# Reading a minibinder interface on a Knr4/Smi1-like protein

The target is a Knr4/Smi1-like domain-containing protein from Gammaproteobacteria, and the sequence used here may be one domain of it. The binding site is built from helices and nearby loops, with hydrophobic side chains alongside polar and charged ones.

Target sequence: MEWHVFSEAHEPLTDELVDGIEKVLRFTLPRDYVECVKRFHGGQPKDRTLSINVNGEPWGIGFGMLLTLDPLQSSENIINALVALRTHHQLPEHYLPIVVGGGGDYLCLDYSENSLLPKVVFYFHELGLPDGLFEVADSFSSLLGMLQEER

Starting minibinder, 91 residues long: MKKLRIIDGDKIVEVESDDKGEIKPQIVLIYLLIAQQAGDLQLYDENVEITKKELTVFVLDENDNELSSYRANVEINKDGLFKKMKLNKLN

Here is the predicted structure of the unmutated complex.
């Protein structure tokens, strides 16, 4: 899969940073996501469109950017996103935003059923909770497999 | 258990950490975000687009011995999100 990383000052994330994030946020990050975000944080895949089911209708959403884990590299990081969603949009504690979409909504890891093997959901904040959470994929790797060329 | 002692002018806030290793600068900043989310710190003003703060952060062992210290320069928007963060280790 081909990626575009937007920042010229981009540095790969370290395992030490990942381990610290997991401890402080109290999430076990899935290994497929970790391997991807370490290399491509702050970036966007070339094929970046996916279709999800929203109340029985197909809805096209964009993979806008894979959020960094490193607040020193960008304000577009998972911690700011988590704080924003919990503070202003009532996101439950078992959800971790990892991707900002083209419309400013988020793809999240959903730990509500499994603390080690989270699913992926789309959080559409205009619908609020619980109605604004839509299942997308069974894993991060499955999410990436859904991506198509923008048309 | 280690702790972070965060100093914002006259205000002192302590946050416990169960991290056994060296606390890296990025992790110090994450603890600042968590302390604000928990309501232990108020670093922004909802009426001000960008608040700039200079904080001193001590990383202490369980006996309050200094392990490291940092000067944190942060910019926080009116919604409480850190828009810029810089951390410099002190001696």
């Amino acid at each position: 899969m081909e990626w575009h990383v937007f920042s010229e000052a981009h540095e790969p994330l370290t395992d030490e940073l990942v381990d610290g994030i997991e401890k402080v946020l109290r999430f076990t990050l899935p290994r497929d996501y970790v391997e991807c975000v370490k290399r491509f944080h702050g970036g966007q895949p070339k094929d970046r469109t996916l279709s999800i089911n929203v109340n029985g209708e197909p809805w096209g959403i964009g993979f806008g950017m894979l959020l960094t884990l490193d607040p020193l590299q960008s304000s577009e990081n998972i911690i700011n996103a988590l704080v924003a969603l919990r503070t202003h949009h009532q996101l439950p504690e078992h959800y971790l935003p990892i991707v900002v979409g083209g419309g400013g909504d988020y793809l999240c890891l959903d730990y509500s059923e499994n603390s080690l093997l989270p699913k992926v959901v789309f959080y559409f904040h205009e619908l609020g909770l619980p109605d604004g959470l839509f299942e997308v994929a069974d894993s991060f790797s499955s999410l990436l497999g859904m991506l198509q060329e923008e048309r | 258990m280690k702790k972070l002692r965060i100093i914002d002018g006259d205000k002192i806030v302590e946050v416990e950490s169960d991290d056994k290793g060296e606390i890296k600068p990025q992790i110090v900043l994450i603890y600042l975000l968590i302390a604000q989310q928990a309501g232990d710190l108020q670093l922004y003003d909802e009426n001000v687009e960008i608040t700039k703060k200079e904080l001193t952060v001590f990383v202490l062992d369980e006996n309050d011995n200094e392990l490291s210290s940092y000067r944190a320069n942060v910019e926080i928007n009116k919604d409480g999100l850190f828009k810029k963060m810089k951390l410099n280790k002190l001696n």

Every structure and effect described here came from computational prediction, not from measurement.

In the starting model, the binder's helix 1 laid I30, Y31, L33 and I34 across a hydrophobic patch formed by target I21, V24, L25, P71 and I79. A binder loop carrying D79, L81 and F82 met the target's helical stretch from N80 to H88. Each candidate was made from, and compared with, the parent sequence, meaning the best design up to that point.

## 1. L81F/K83L

With L81F/K83L, the binder was predicted to bind the target about as before. In the binder loop, L81 had rested against target N80, V83 and A84. The larger phenylalanine kept N80 but exchanged the other partners for S75. Binder position 83, in strand 5, only grazed target S75 as either lysine or leucine. Neither substitution was kept.

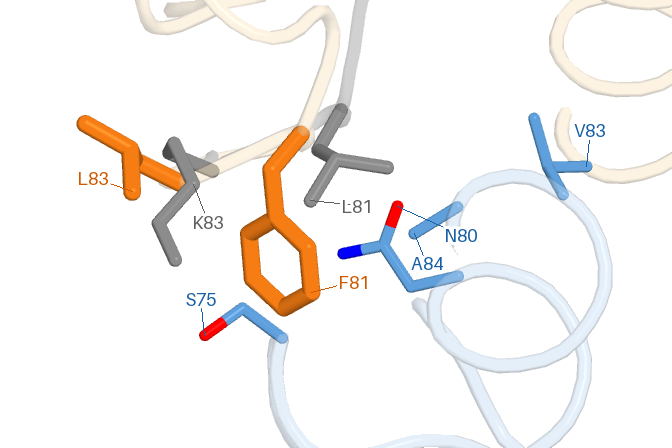
L81F/K83L near target S75, N80, V83 and A84, with old side chains in gray, new ones in orange and target residues in blue. Each close-up shows one of several predicted models, with close polar atoms joined by dashes; only those that persist from model to model count as bonds in the text.

## 2. L81Q

L81Q on the binder left predicted binding flat against the parent sequence. Glutamine gave up leucine's contacts with target V83 and A84, but stayed against N80 and hydrogen-bonded to its backbone. Binder D79 also gained a hydrogen bond to target H88. The new polar contacts may have offset the lost hydrophobic ones, and the parent stayed unchanged.

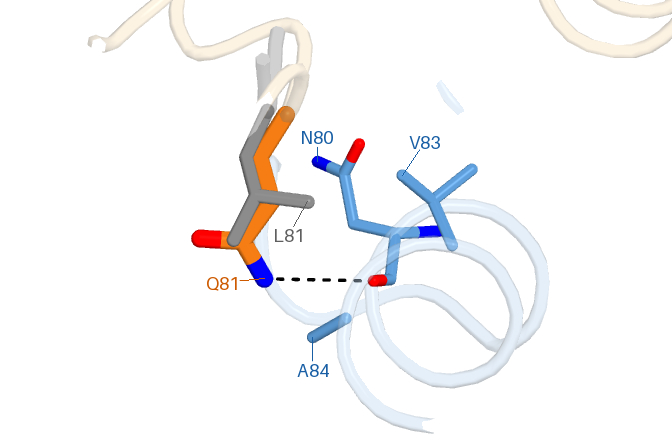
L81Q beside target N80, V83 and A84.

## 3. I27V/L81V

The I27V/L81V mutant was expected to bind less avidly than the parent sequence. Binder I27, in helix 1, had covered target G20, while L81 had met target N80, V83 and A84. Each substitution removed a carbon from a hydrophobic side chain, but the complex could not be modelled reliably, so there were no new contacts to explain the result. The pair was dropped.

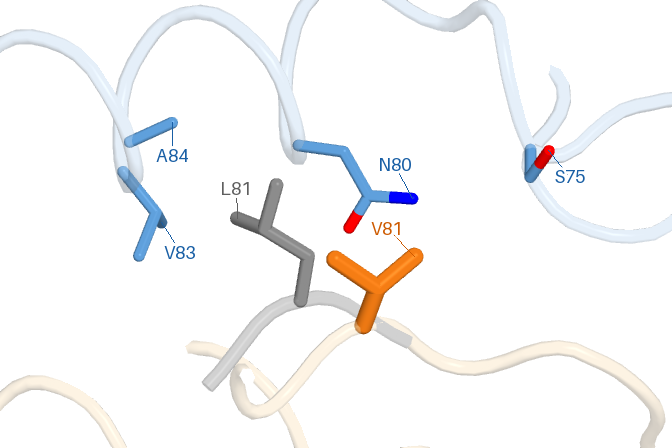
L81V with target S75, N80, V83 and A84.

## 4. I34N

Against the target, the I34N variant performed on par with the parent sequence in the prediction. In helix 1, isoleucine had touched target V24 and L25, whereas the polar asparagine reached only V24. Elsewhere, binder D18 gained a salt bridge to target K23, and binder F82 replaced M85 against target P71. These shifts may have compensated, but the substitution was not carried forward.

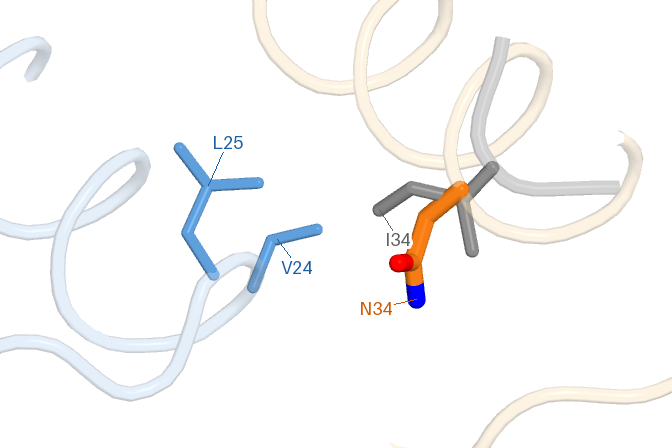
I34N next to target V24 and L25.

## 5. D19N/I30M

With D19N/I30M, modelled binding remained much as before. Removing the charge at binder loop position 19 cost the salt bridge to target K23, although asparagine still lay against that lysine. In helix 1, methionine met the same target residues as isoleucine: I21, V24, P71 and I79. The starting design remained the parent.

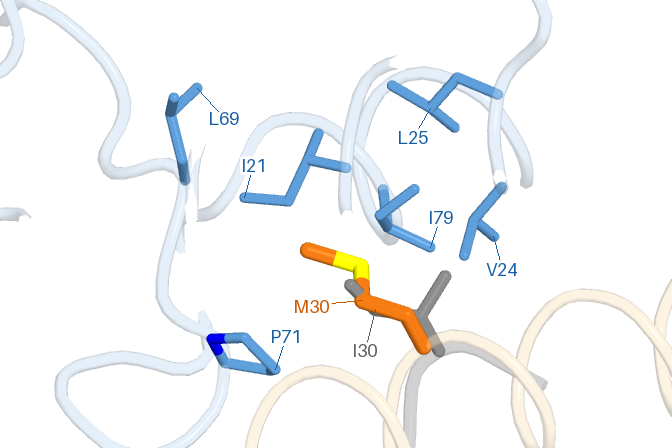
I30M among target I21, V24, L25, L69, P71 and I79.

## 6. I30V/L87V

I30V/L87V on the binder sent predicted binding far above that of the parent sequence. Binder V30 kept target V24, P71 and I79. It lost I21 here, though that contact reappeared in other models containing V30. Binder L33 gained target V83, while binder position 87, in strand 5, only skimmed target L72 before and after.

A smaller side chain at position 30 may have let helix 1 settle more comfortably on the hydrophobic patch, but neither substitution was tested alone. Both entered the new parent sequence.

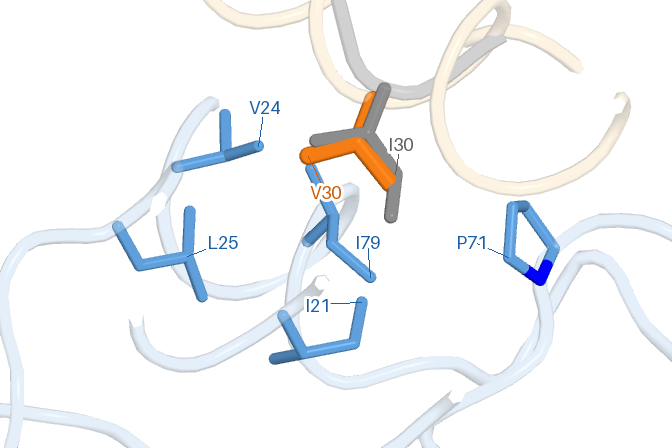
I30V facing target I21, V24, L25, P71 and I79.

## 7. Q26R

The Q26R mutant was predicted to bind less avidly than its parent. Binder Q26, in helix 1, had lain against target L17, D70 and L72 and hydrogen-bonded to D70. Arginine kept those neighbours and formed a salt bridge with D70, but binder I27 lost target I21 and binder L33 lost target V83. Accommodating the longer side chain may have disturbed the helix more than the charge pair repaid. Glutamine stayed.

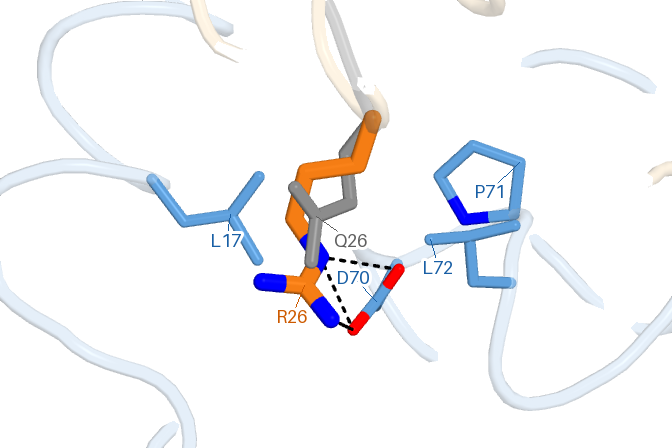
Q26R with target L17, D70, P71 and L72.

## 8. L29A

Against the target, the L29A variant was computed to perform better than the parent sequence. Despite its size, alanine at this helix 1 position still touched target P71 and L72. Binder V87 now settled against L72 too, although binder L33, Q37 and D79 lost packing against target V83, R86 and H88, respectively. Trimming the leucine plausibly made more room for the target loop. L29A was carried forward.

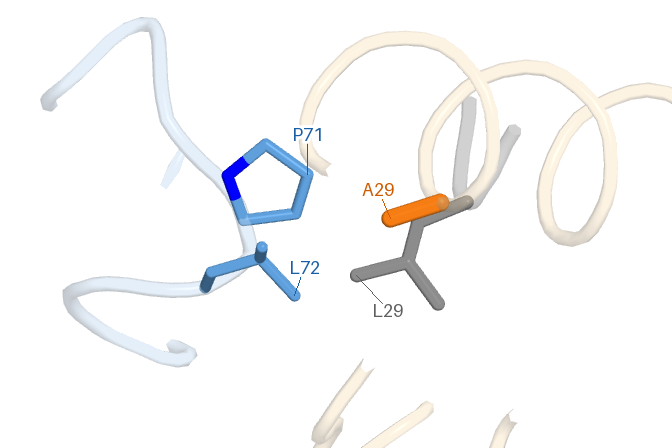
L29A beside target P71 and L72.

## 9. I27E

With I27E, the binder was expected to hold the target less avidly. Both side chains reached from helix 1 to target G20, but in the variant binder V30 lost target I21. Glycine has no side chain to pair with a carboxylate, so this surface probably suited a hydrophobic cover better than a partly buried charge. Isoleucine was retained.

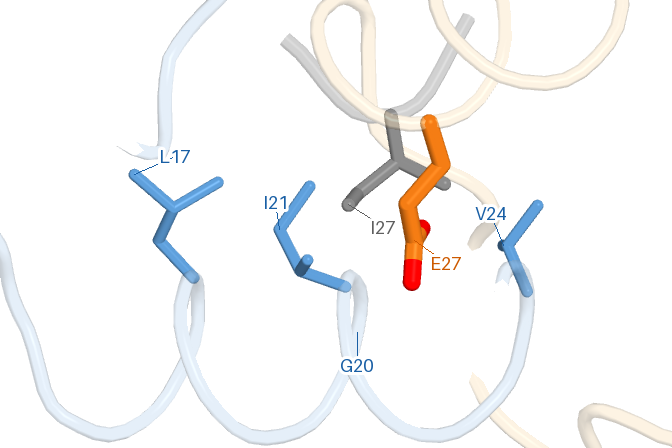
I27E near target L17, G20, I21 and V24.

## 10. V30M

V30M on the binder brought predicted binding down from the parent sequence. Methionine met target I21, V24, P71 and I79, just as valine had, while binder L81 lost target A84. Together with candidates 5 and 6, this suggested that the patch accepted larger hydrophobic residues but preferred compact valine, which stayed in place.

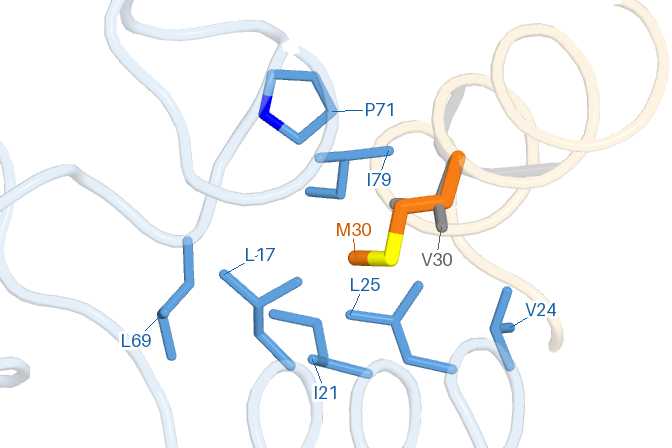
V30M among target L17, I21, V24, L25, L69, P71 and I79.

## 11. L33Y

The L33Y mutant was modelled as binding less avidly than the parent sequence. In helix 1, leucine had contacted target I79 and N80. Tyrosine kept I79, reached P71 and hydrogen-bonded to N80, but binder V30 lost target I21. The bulky ring may have compromised the neighbouring fit despite its added hydrogen bond, and it was not kept.

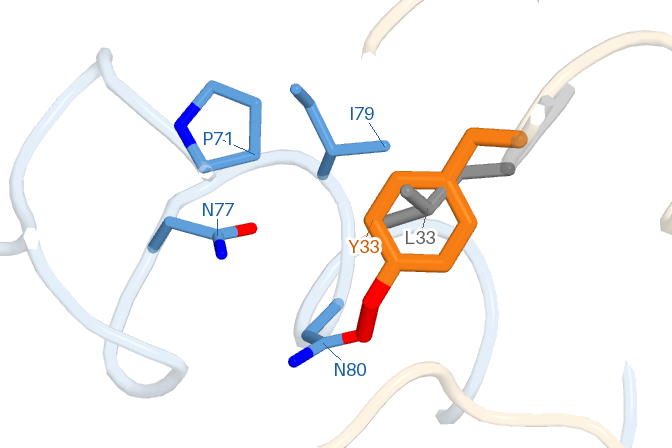
L33Y with target P71, N77, I79 and N80.

## 12. D79H

Against the target, the D79H variant was predicted to perform on par with its parent. This binder loop position made a backbone hydrogen bond to target H88 with either residue, which may explain why the side chain mattered little. Binder L81 lost target A84 without an evident penalty. The parent kept aspartate.

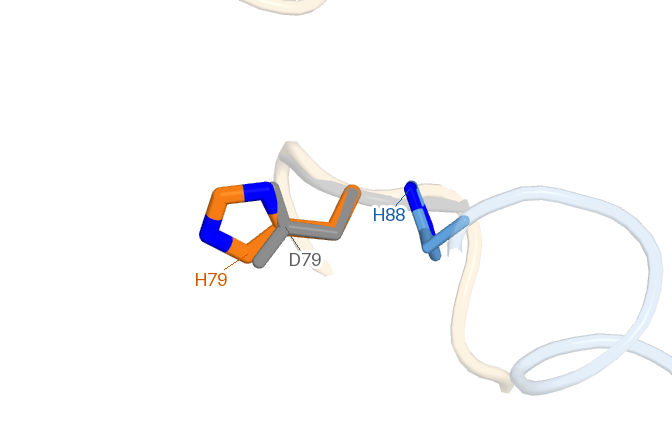
D79H next to target H88.

## 13. K24H/Q37Y/M85W

With K24H/Q37Y/M85W, the binder was expected to bind far less avidly. In a binder loop, H24 touched target E16, where lysine had lacked a consistent partner. In helix 1, Y37 added target N80 to glutamine's contact with V83. In strand 5, W85 leaned on target L72, whereas methionine had only brushed P71 and L72.

Elsewhere, binder F82 lost its backbone hydrogen bond to target N80, and binder L81 and V87 parted from target A84 and L72, respectively. The added rings may have displaced existing contacts, though no single substitution could be blamed. All were dropped.

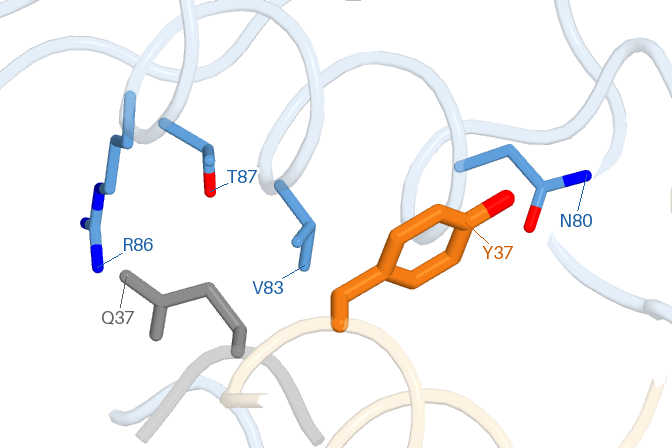
Q37Y near target N80, V83, R86 and T87.

## 14. I34M

I34M on the binder raised predicted binding over the parent sequence. In this background, isoleucine had touched only target L25, while methionine extended from helix 1 to L25, I79 and L82. Binder D19 and Q37 gained packing against target K23 and R86, respectively, and binder L81 lost target A84. A longer, flexible side chain apparently reached hydrophobic surface that isoleucine and the earlier asparagine had missed. I34M joined the parent.

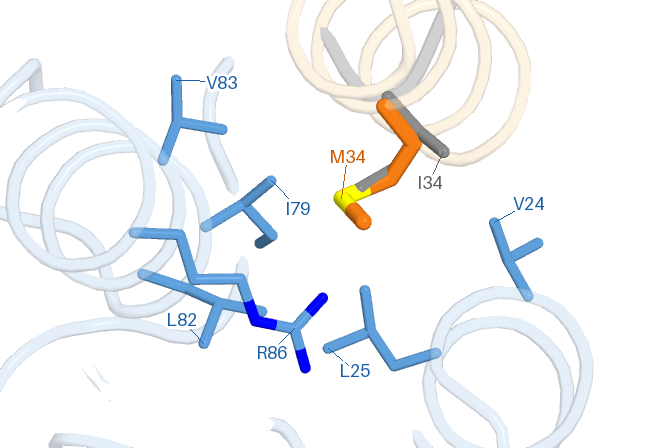
I34M facing target V24, L25, I79, L82, V83 and R86.

## 15. D19V/Y31H/F82T

The D19V/Y31H/F82T mutant was predicted to bind more avidly than the parent sequence. Binder loop residue V19 stayed against target K23 without aspartate's salt bridge, and H31 in helix 1 kept tyrosine's contact with target V24. Binder loop residue T82 preserved the backbone hydrogen bond to target N80 and added a side-chain bond that phenylalanine could not make.

Binder L81 gained target V83 and A84, and binder M85 gained target L72. Meanwhile, binder A29, L33 and M34 lost target P71, N80 and I79, respectively. Threonine may have helped seat the loop, but its effect was not isolated. All three substitutions were kept.

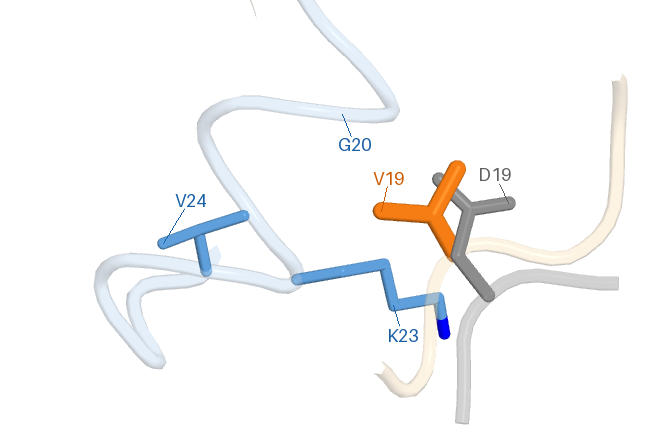
D19V beside target G20, K23 and V24.

## The resulting design

Candidate 15 was the best design overall, with predicted binding far better than that of the start. It carried D19V/L29A/I30V/Y31H/I34M/F82T/L87V, and its interface was modelled with confidence.

Final sequence: MKKLRIIDGDKIVEVESDVKGEIKPQIVAVHLLMAQQAGDLQLYDENVEITKKELTVFVLDENDNELSSYRANVEINKDGLTKKMKVNKLN

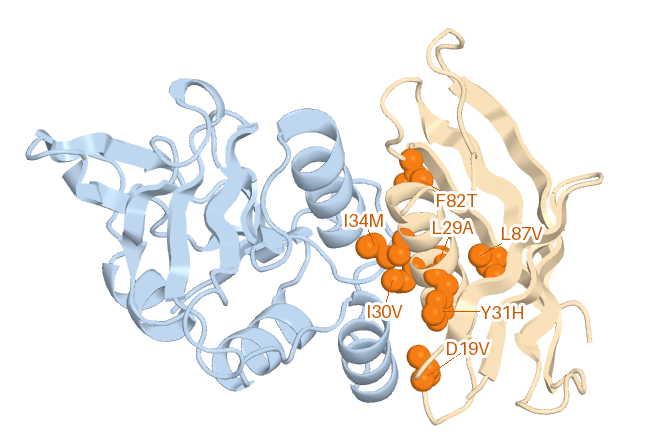
The whole final complex, with the target in pale blue, the binder in pale orange and side chains that differ from the start as orange spheres.

## What this target wants from a binder

The predictions favor a helix with carefully sized hydrophobic side chains. On the binder, that means small alanine at 29 against target L72, compact valine at 30 among target I21, V24, P71 and I79, and longer methionine at 34 reaching target L25 and L82. Isoleucine at 27 covers target G20, and leucine at 33 meets target I79. Glutamines flank this face, at 26 beside target D70 and at 37 beside target V83 and R86.

The binder loop supplies backbone hydrogen bonds from positions 79 and 82 to target H88 and N80, respectively. Threonine at 82 adds a side-chain bond and was part of a favored combination. Positions 79 and 81 tolerated some variation, and the salt bridge from position 19 to target K23 appeared dispensable.

The predictions disfavor arginine at binder position 26, glutamate at 27, methionine in place of valine at 30 and tyrosine at 33, along with the combinations I27V/L81V and K24H/Q37Y/M85W. An extra hydrogen bond or salt bridge did not by itself ensure better predicted binding, so the fit of the helix appears to come first.